A nanobody against a putative KH-domain RNA-binding protein

A phenylalanine, the only aromatic residue in the site, sits on a helix of this putative KH-domain RNA-binding protein, with an aspartate beside it and small alanines a turn to either side. The binder is a nanobody that lies across this helix. All structures and binding effects described here come from calculation, and none has been measured in the laboratory.

Target: MSLTPTQRRYLRTLTHDLRPVILLGAKGATDAVAKELGNALDQHELVKIRLSGGDKDERQAQIDFLIAGTGAESIQQIGHVVVLFRRNNDDPKLALPR

Starting nanobody: QVQLQESGGGTVQPGGSLKLSCSAAPERIDSFRLIGWFRQAPGQEREFVAGIASSGGSTYYADSVKGRFTISRDNAMNAVYLQMNSVKAEDTAVYYCAAISRSRRASPGDLFQYWGQGTQVTVSS

Here is the predicted structure of the unmutated complex.
């Protein structure tokens, strides 16, 4: 189920206190990183990722792959950092507004 | 209105090979930020299979198909291909071509904007 605009706005207020949980290395967005991200999303629902270098198009391709591989949604993208969200429907972690 | 069209589906024996193709109109296949393949088996959620980015030509694969499937793009033929080798029964699914517009913004509800109608792949002995 898609996040509502209110829920997205709420999640964005949480992002500046997050520390990057996943740091992409020289290999970029790999299947191993996608699996690590899936586990982090189950544990935290809202996960900050530092992308590897490269130009803006390369960083976007990394984000696209991680989203495609995990089913997460993008909450915020600033520079080399992206925050992704995936609801843990079996064991919700964050209290989301209506 | 962008339309994606899959072709090449059919029945194949375990261990066999099949090549799927995807074309786009009116936009060309190389105009998308990412284009790739998803699949959906009966009773399962749709899952990512493989994708190819327009910039740099980077390719991405789900673990379940890595080493067996190859995605490629041929801009002259205006097509993206999924070469499926060493197929297994669990590869049986409807395969969908899907694409992300170059102008897609960072926080979409649905990242992939365009979807084909799907092509059936059946792996049976």
């Amino acid at each position: 189920m898609s996040l509502t605009p209110t829920q997205r706005r709420y999640l964005r207020t949480l992002t500046h206190d997050l520390r990057p949980v996943i740091l992409l290395g020289a290999k970029g967005a790999t299947d191993a990183v996608a699996k690590e991200l899936g586990n982090a999303l189950d544990q935290h629902e809202l996960v900050k990722i530092r992308l590897s270098g490269g130009d803006k198009d390369e960083r976007q391709a990394q984000i696209d792959f991680l989203i495609a591989g995990t089913g997460a949604e993008s909450i915020q993208q600033i520079g080399h950092v992206v925050v992704l969200f995936r609801r843990n429907n079996d064991d919700p972690k964050l209290a989301l507004p209506r | 209105q962008v339309q994606l069209q899959e072709s090449g589906g059919g029945t194949v024996q375990p261990g066999g090979s099949l090549k799927l193709s995807c074309s786009a109109a009116p936009e060309r296949i190389d105009s998308f930020r990412l284009i790739g393949w998803f699949r959906q088996a009966p009773g399962q959620e749709r899952e990512f299979v493989a994708g190819i980015a327009s910039s740099g030509g980077s390719t991405y694969y789900a673990d379940s198909v890595k080493g067996r499937f190859t995605i490629s793009r041929d801009n002259a033929m205006n097509a993206v291909y999924l070469q499926m080798n060493s197929v297994k029964a669990e590869d049986t699914a409807v395969y969908y071509c899907a694409a992300i517009s170059r102008s897609r913004r960072a926080s979409p509800g649905d990242l992939f904007q365009y979807w084909g109608q799907g092509t059936q792949v059946t792996v049976s002995s």

Numbering runs sequentially along each chain and follows no antibody scheme. At the start, the nanobody's Tyr60 and framework Phe48 lie against that phenylalanine, target Phe65, while its Arg33, Ile100 and Leu111 gather around target Asp64. Framework Asp63 and Lys66 form salt bridges with target Lys35 and Asp31, respectively. Each mutant is built on and compared with the current lead, initially this starting design. All swaps are in the nanobody.

1. Arg33→Tyr + Tyr60→Leu + Leu111→Met. Arg33, in CDR1, rests on target Gln60 and forms a salt bridge with Asp64. Tyr60, in CDR2, covers target Ala61 and Phe65, and Leu111, in CDR3, meets target Asp64 and Ile67. The mutant is predicted to be strongly deleterious, and no reliable complex emerges. Losing a charge pair and an aromatic contact together could explain this, but the swaps cannot be judged separately.

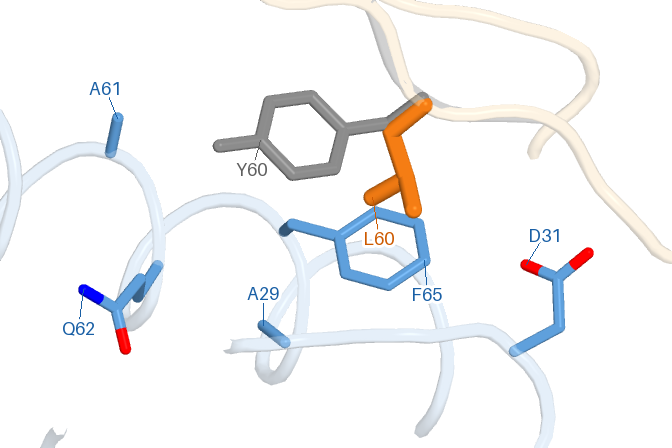
Tyr60→Leu is overlaid on the earlier pose near target Ala61 and Phe65, with the old side chain gray, the new one orange and target residues blue. Each close-up shows one of several predicted models, with close polar atoms joined by dashes; the description keeps to bonds found in a majority of the models.

2. Ser55→Asp + Ala106→Leu + Leu111→Glu. Ser55, in CDR2, lies against target Asp57, Ala106, in CDR3, grazes target Ser74 and Gln77, and Leu111 contacts target Asp64 and Ile67. The calculation heavily disfavors the combination and cannot place it with confidence. Both new carboxylates would face target aspartates, so repulsion is a reasonable suspicion.

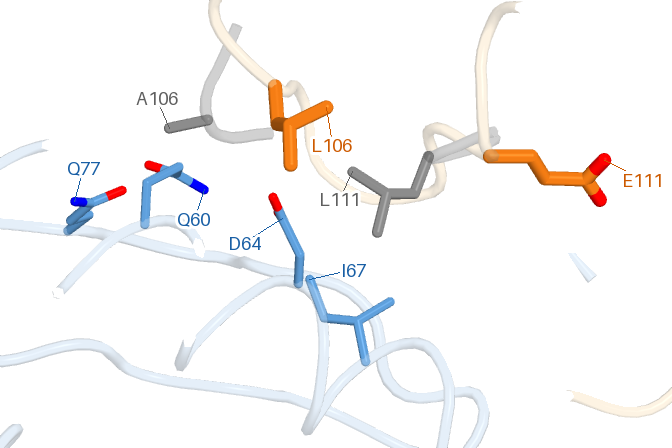
Ala106→Leu and Leu111→Glu are shown with target Gln60, Asp64, Ile67 and Gln77.

3. Arg33→Lys + Ser107→Arg + Gly109→Arg. Arg33 pairs with target Asp64, while Ser107 and Gly109, in CDR3, both skim target Arg8 and lightly touch Ser74 and Glu73, respectively. These swaps are expected to reduce affinity sharply, and the binding mode becomes uncertain. Lysine keeps the charge but lacks arginine's reach and forked hydrogen bonding, and the added arginines may clash with target Arg8.

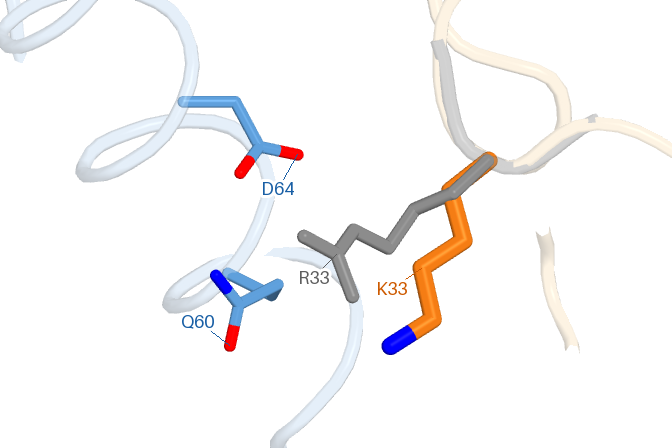
Arg33→Lys is laid onto the earlier pose beside target Gln60 and Asp64.

4. Arg33→Lys + Pro108→Ala + Leu111→Ala. Arg33 and Leu111 both contact target Asp64, and Pro108, in CDR3, brushes target Arg8 and Glu73. The mutant is predicted to be highly deleterious, with no dependable pose. Trimming leucine to alanine would remove nonpolar cover from target Ile67, which may compound any weakening of the salt bridge.

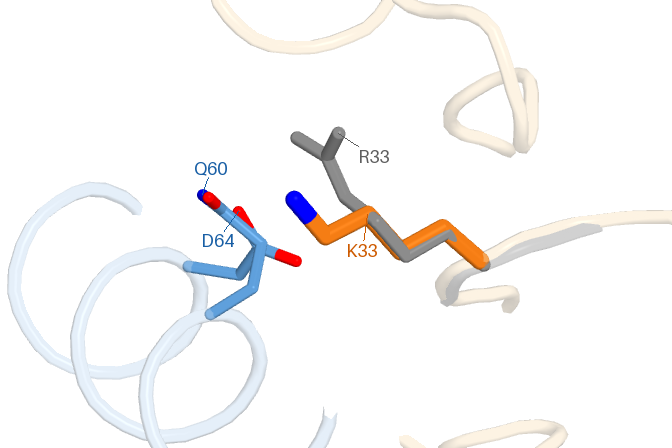
Arg33→Lys appears on the earlier pose with target Gln60 and Asp64.

5. Ala53→Val. This CDR2 alanine only just reaches target Ala61. The swap is disfavored by the calculation, which finds no convincing arrangement of the two proteins. So light a contact explains little, though a branched side chain may be too bulky this close to the helix.

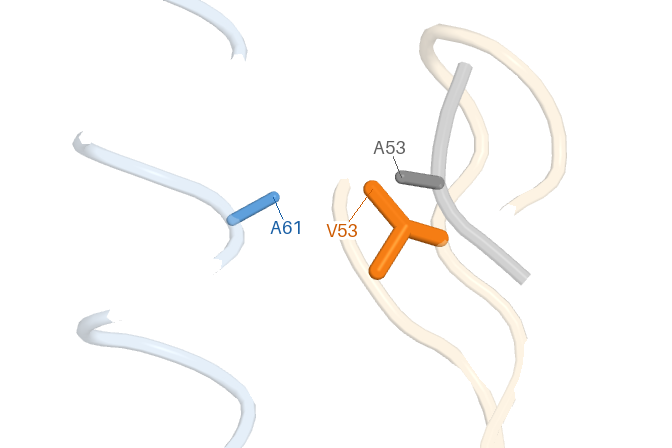
Ala53→Val is shown next to target Ala61.

6. Tyr60→Ile + Ser107→Tyr + Pro108→Tyr. Tyr60 sits on target Ala61 and Phe65, while Ser107 and Pro108 lie at the rim near target Arg8. The mutant is expected to reduce affinity, and its position on the target is unresolved. As in mutant 1, an aliphatic residue may be a poor substitute for the ring against Phe65, although the new CDR3 tyrosines could equally be responsible.

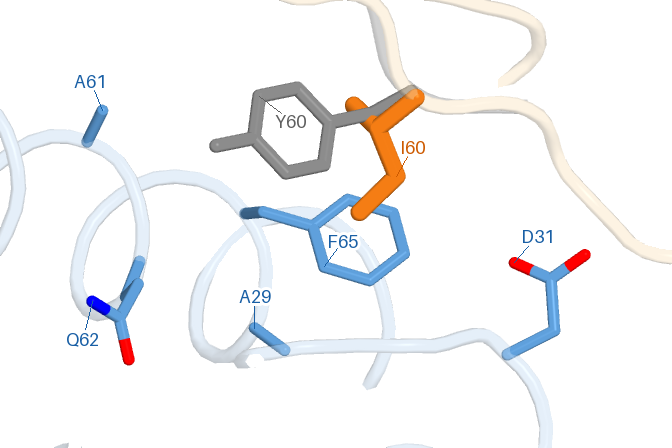
Tyr60→Ile is superposed on the earlier pose among target Ala29, Asp31, Ala61 and Phe65.

7. Ala106→Arg. The alanine makes glancing contact with target Ser74 and Gln77. Arginine is predicted to be deleterious and yields no trustworthy complex. Neither neighbor offers a negative charge, and there may be little room for so long a side chain.

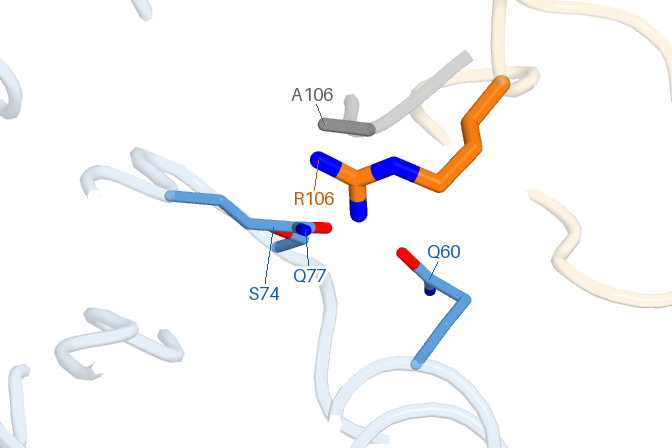
Ala106→Arg is set on the earlier pose near target Gln60, Ser74 and Gln77.

8. Arg33→Lys + Ser107→Arg + Pro108→Ser. Arg33 supplies the salt bridge to target Asp64, and the two CDR3 residues graze target Arg8. The calculation strongly disfavors this mutant and leaves its docking in doubt. It shares Lys33 and Arg107 with mutant 3, which casts suspicion on that pair and says little about Ser108.

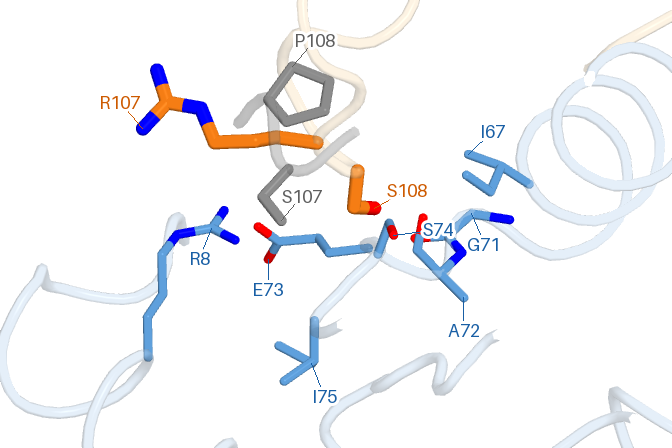
Ser107→Arg and Pro108→Ser are overlaid on the earlier pose by target Arg8, Glu73 and Ser74.

9. Ala106→Thr. The starting point is again the alanine's light touch on target Ser74 and Gln77. The swap is predicted to be neutral, so the current lead stands. Thr106 makes no persistent contact with the target, suggesting that here it is accommodated without contributing.

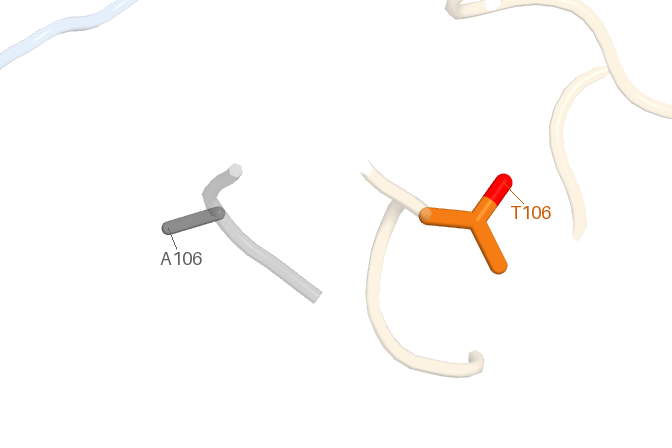
Ala106→Thr is shown with the old binder laid onto the new pose and no target residue close enough to draw.

10. Arg33→Asn. The arginine lies along target Gln60 and pairs with Asp64. Replacing it is expected to reduce affinity, and no well-defined pose remains. This swap isolates position 33, and since asparagine is short and uncharged, the lost salt bridge and packing are the likely cause.

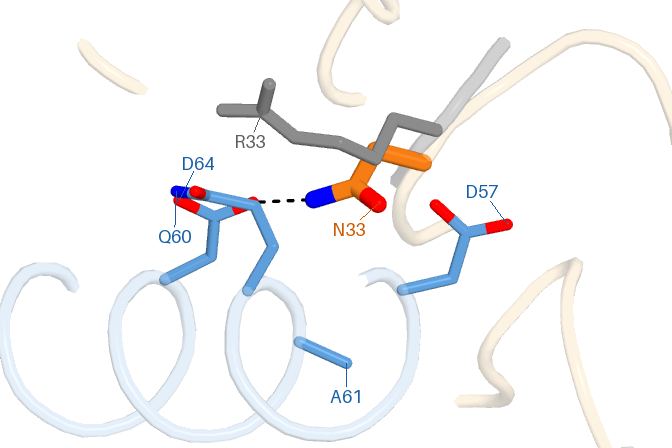
Arg33→Asn is shown with target Asp57, Gln60, Ala61 and Asp64.

11. Ile100→Arg. This CDR3 isoleucine presses against target Asp64. The swap is disfavored by the calculation, and the complex is no longer reliably modelled. Although arginine looks complementary to the aspartate, Arg33 already serves it, and a second long cation may crowd a spot better filled by a compact nonpolar group.

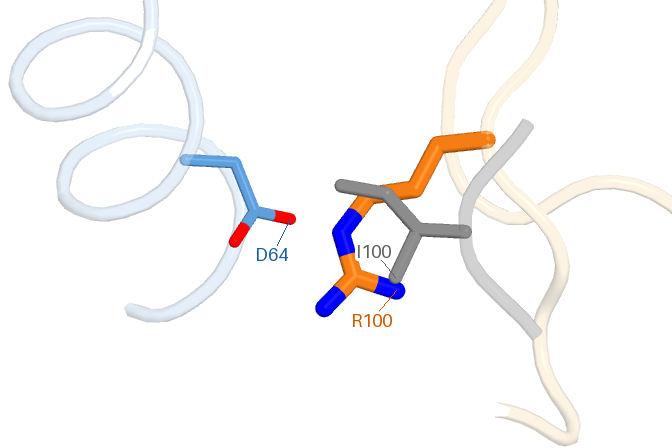
Ile100→Arg is shown beside target Asp64.

12. Thr59→Ile + Pro108→Ser + Gln113→Glu. Thr59, in CDR2, and Gln113, in CDR3, have no lasting target contact, and Pro108 brushes target Arg8 and Glu73. The mutant is predicted to be strongly beneficial and becomes the current lead, carrying all three swaps forward. Ile59 just reaches target Phe65, while Ser108 and Glu113 make no stable contact. More happens elsewhere: the nanobody's Leu34 settles against target Phe65, Ser55 gains a hydrogen bond to target Asp57, and Tyr60 leaves target Ala61 and meets Thr30. The swaps may act indirectly by reseating the loops, but none can be credited individually.

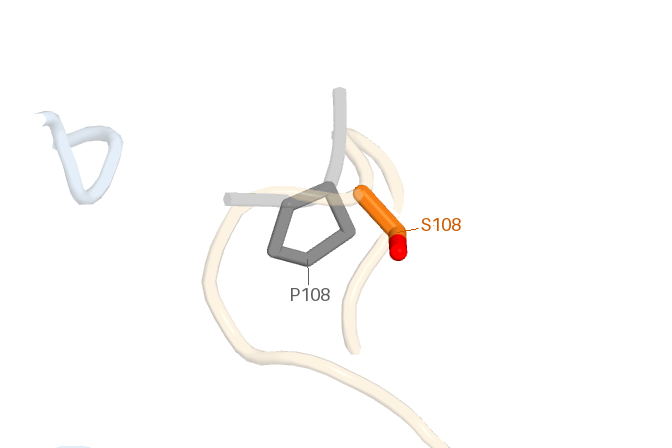
Pro108→Ser is shown with no target residue near enough to draw.

13. Arg33→Lys + Ala106→Ser + Ser107→Arg. In the current lead, Arg33 still pairs with target Asp64, and Ala106 lightly touches target Gln60, Ile63, Ile67 and Ser74. Ser107 rests on target Ser74 and makes a backbone hydrogen bond with Arg8. A large reduction in affinity is expected, and no credible pose is found. Lys33 and Arg107 are again the suspects, though neither has been tested alone.

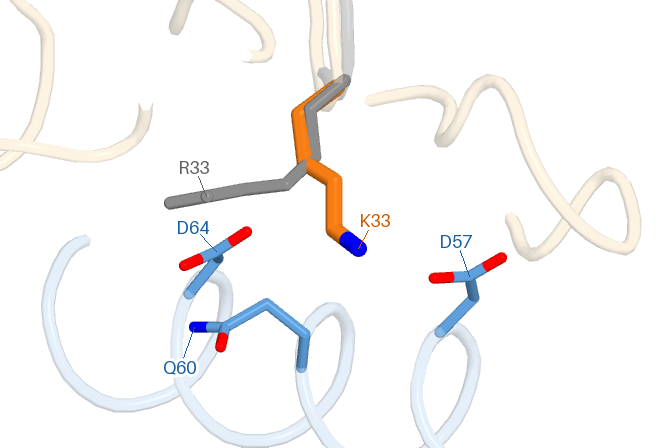
Arg33→Lys is placed on the earlier pose near target Asp57, Gln60 and Asp64.

14. Arg33→Ala + Leu34→Thr + Phe112→Glu. Arg33 engages target Gln60 and Asp64, its CDR1 neighbor Leu34 contacts target Phe65, and Phe112, in CDR3, covers target Ala68. The mutant is predicted to be severely deleterious and cannot be docked reliably. It removes the salt bridge and puts polar groups against nonpolar parts of the helix, either of which could be costly.

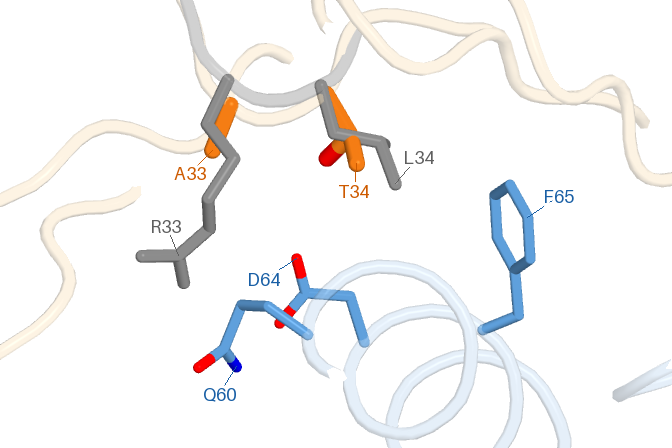
Arg33→Ala and Leu34→Thr are laid onto the earlier pose with target Gln60, Asp64 and Phe65.

15. Asp30→Ser. This CDR1 aspartate of the nanobody has no regular contact with the target. The calculation disfavors the swap. Ser30 makes no steady contact either, yet Ser55 loses its hydrogen bond to target Asp57, and Tyr60 comes away from target Thr30 and Asp31. The aspartate may help hold the loops in shape, but its own contacts do not explain the result.

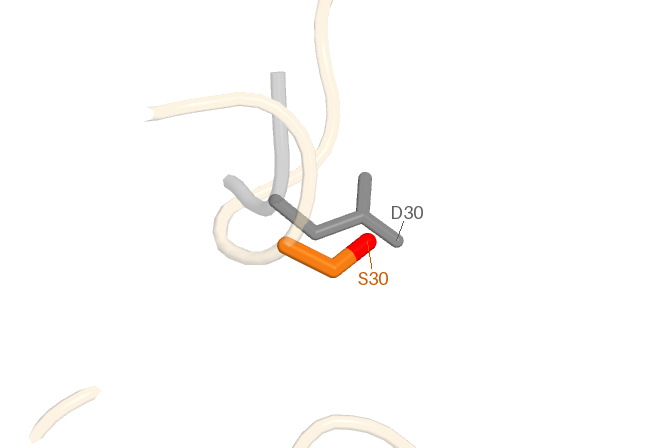
Asp30→Ser is shown with no target residue within drawing range.

16. Ala106→Thr. The swap from mutant 9 returns in a background where the alanine skims target Gln60, Ile63, Ile67 and Ser74. It is expected to enhance affinity and is kept in the current lead. Thr106 hydrogen-bonds to target Gln60 and nestles against Ile63 and Ser74, a mixed environment suited to a side chain with both a hydroxyl and a methyl. The swaps of mutant 12 probably brought the loop within reach of these partners, which would explain the earlier neutral prediction.

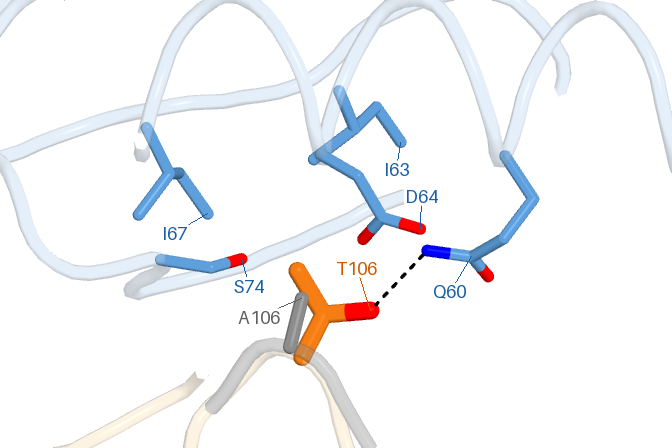
Ala106→Thr is shown among target Gln60, Ile63, Asp64, Ile67 and Ser74.

17. Arg33→Asp + Ile100→Phe + Gly109→Asn. Arg33 and Ile100 both contact target Asp64, and Gly109 passes close to target Ser2, Arg8 and Glu73. The mutant is strongly disfavored by the calculation, with no settled binding mode. Turning the salt bridge into a pair of like charges is the most obvious liability, although the two larger side chains may also contribute.

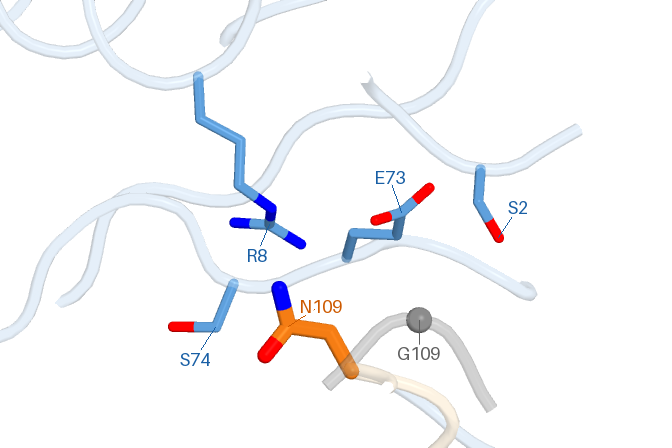
Gly109→Asn is overlaid on the earlier pose near target Ser2, Arg8, Glu73 and Ser74.

The best design overall is mutant 16, which carries Thr59→Ile + Ala106→Thr + Pro108→Ser + Gln113→Glu. It is predicted to bind far better than the starting nanobody, and its interface is modelled with confidence.

Final nanobody: QVQLQESGGGTVQPGGSLKLSCSAAPERIDSFRLIGWFRQAPGQEREFVAGIASSGGSIYYADSVKGRFTISRDNAMNAVYLQMNSVKAEDTAVYYCAAISRSRRTSSGDLFEYWGQGTQVTVSS

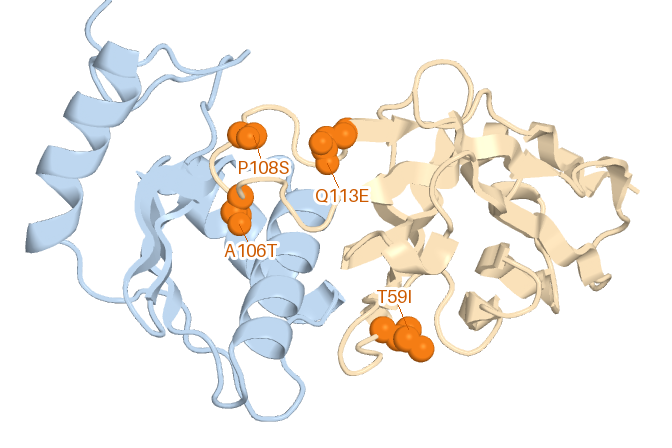
The final complex shows the target in pale blue, the nanobody in pale orange and the side chains that differ from the start as orange spheres.

For this target, the predictions favor a binder that answers the charge of Asp64 and covers the nonpolar helix surface beside it. That means arginine at nanobody position 33, reaching past target Gln60 to Asp64, with nonpolar Ile100 and Leu111 alongside. Target Phe65 is surrounded by the nanobody's Leu34, Phe48, Ser58 and Tyr60, and target Ala68 by Phe48 and Phe112. The support for these hydrophobic and aromatic residues comes mostly from modelled contacts and combined swaps.

At the edges, the predictions favor hydrogen bonding: the nanobody's Ser55 with target Asp57, Tyr60 with target Asp31, Ser107 through a backbone bond with target Arg8, and Thr106, once the loop is suitably seated, with target Gln60. They argue against replacing Arg33, adding bulk at position 53 or putting arginine at 100 or 106. Less directly, they also disfavor acids facing the target's aspartates and large side chains near its Arg8. Residues with little or no target contact matter too, as the calculation favors keeping the nanobody's Asp30 and retaining Ile59, Ser108 and Glu113 as a group.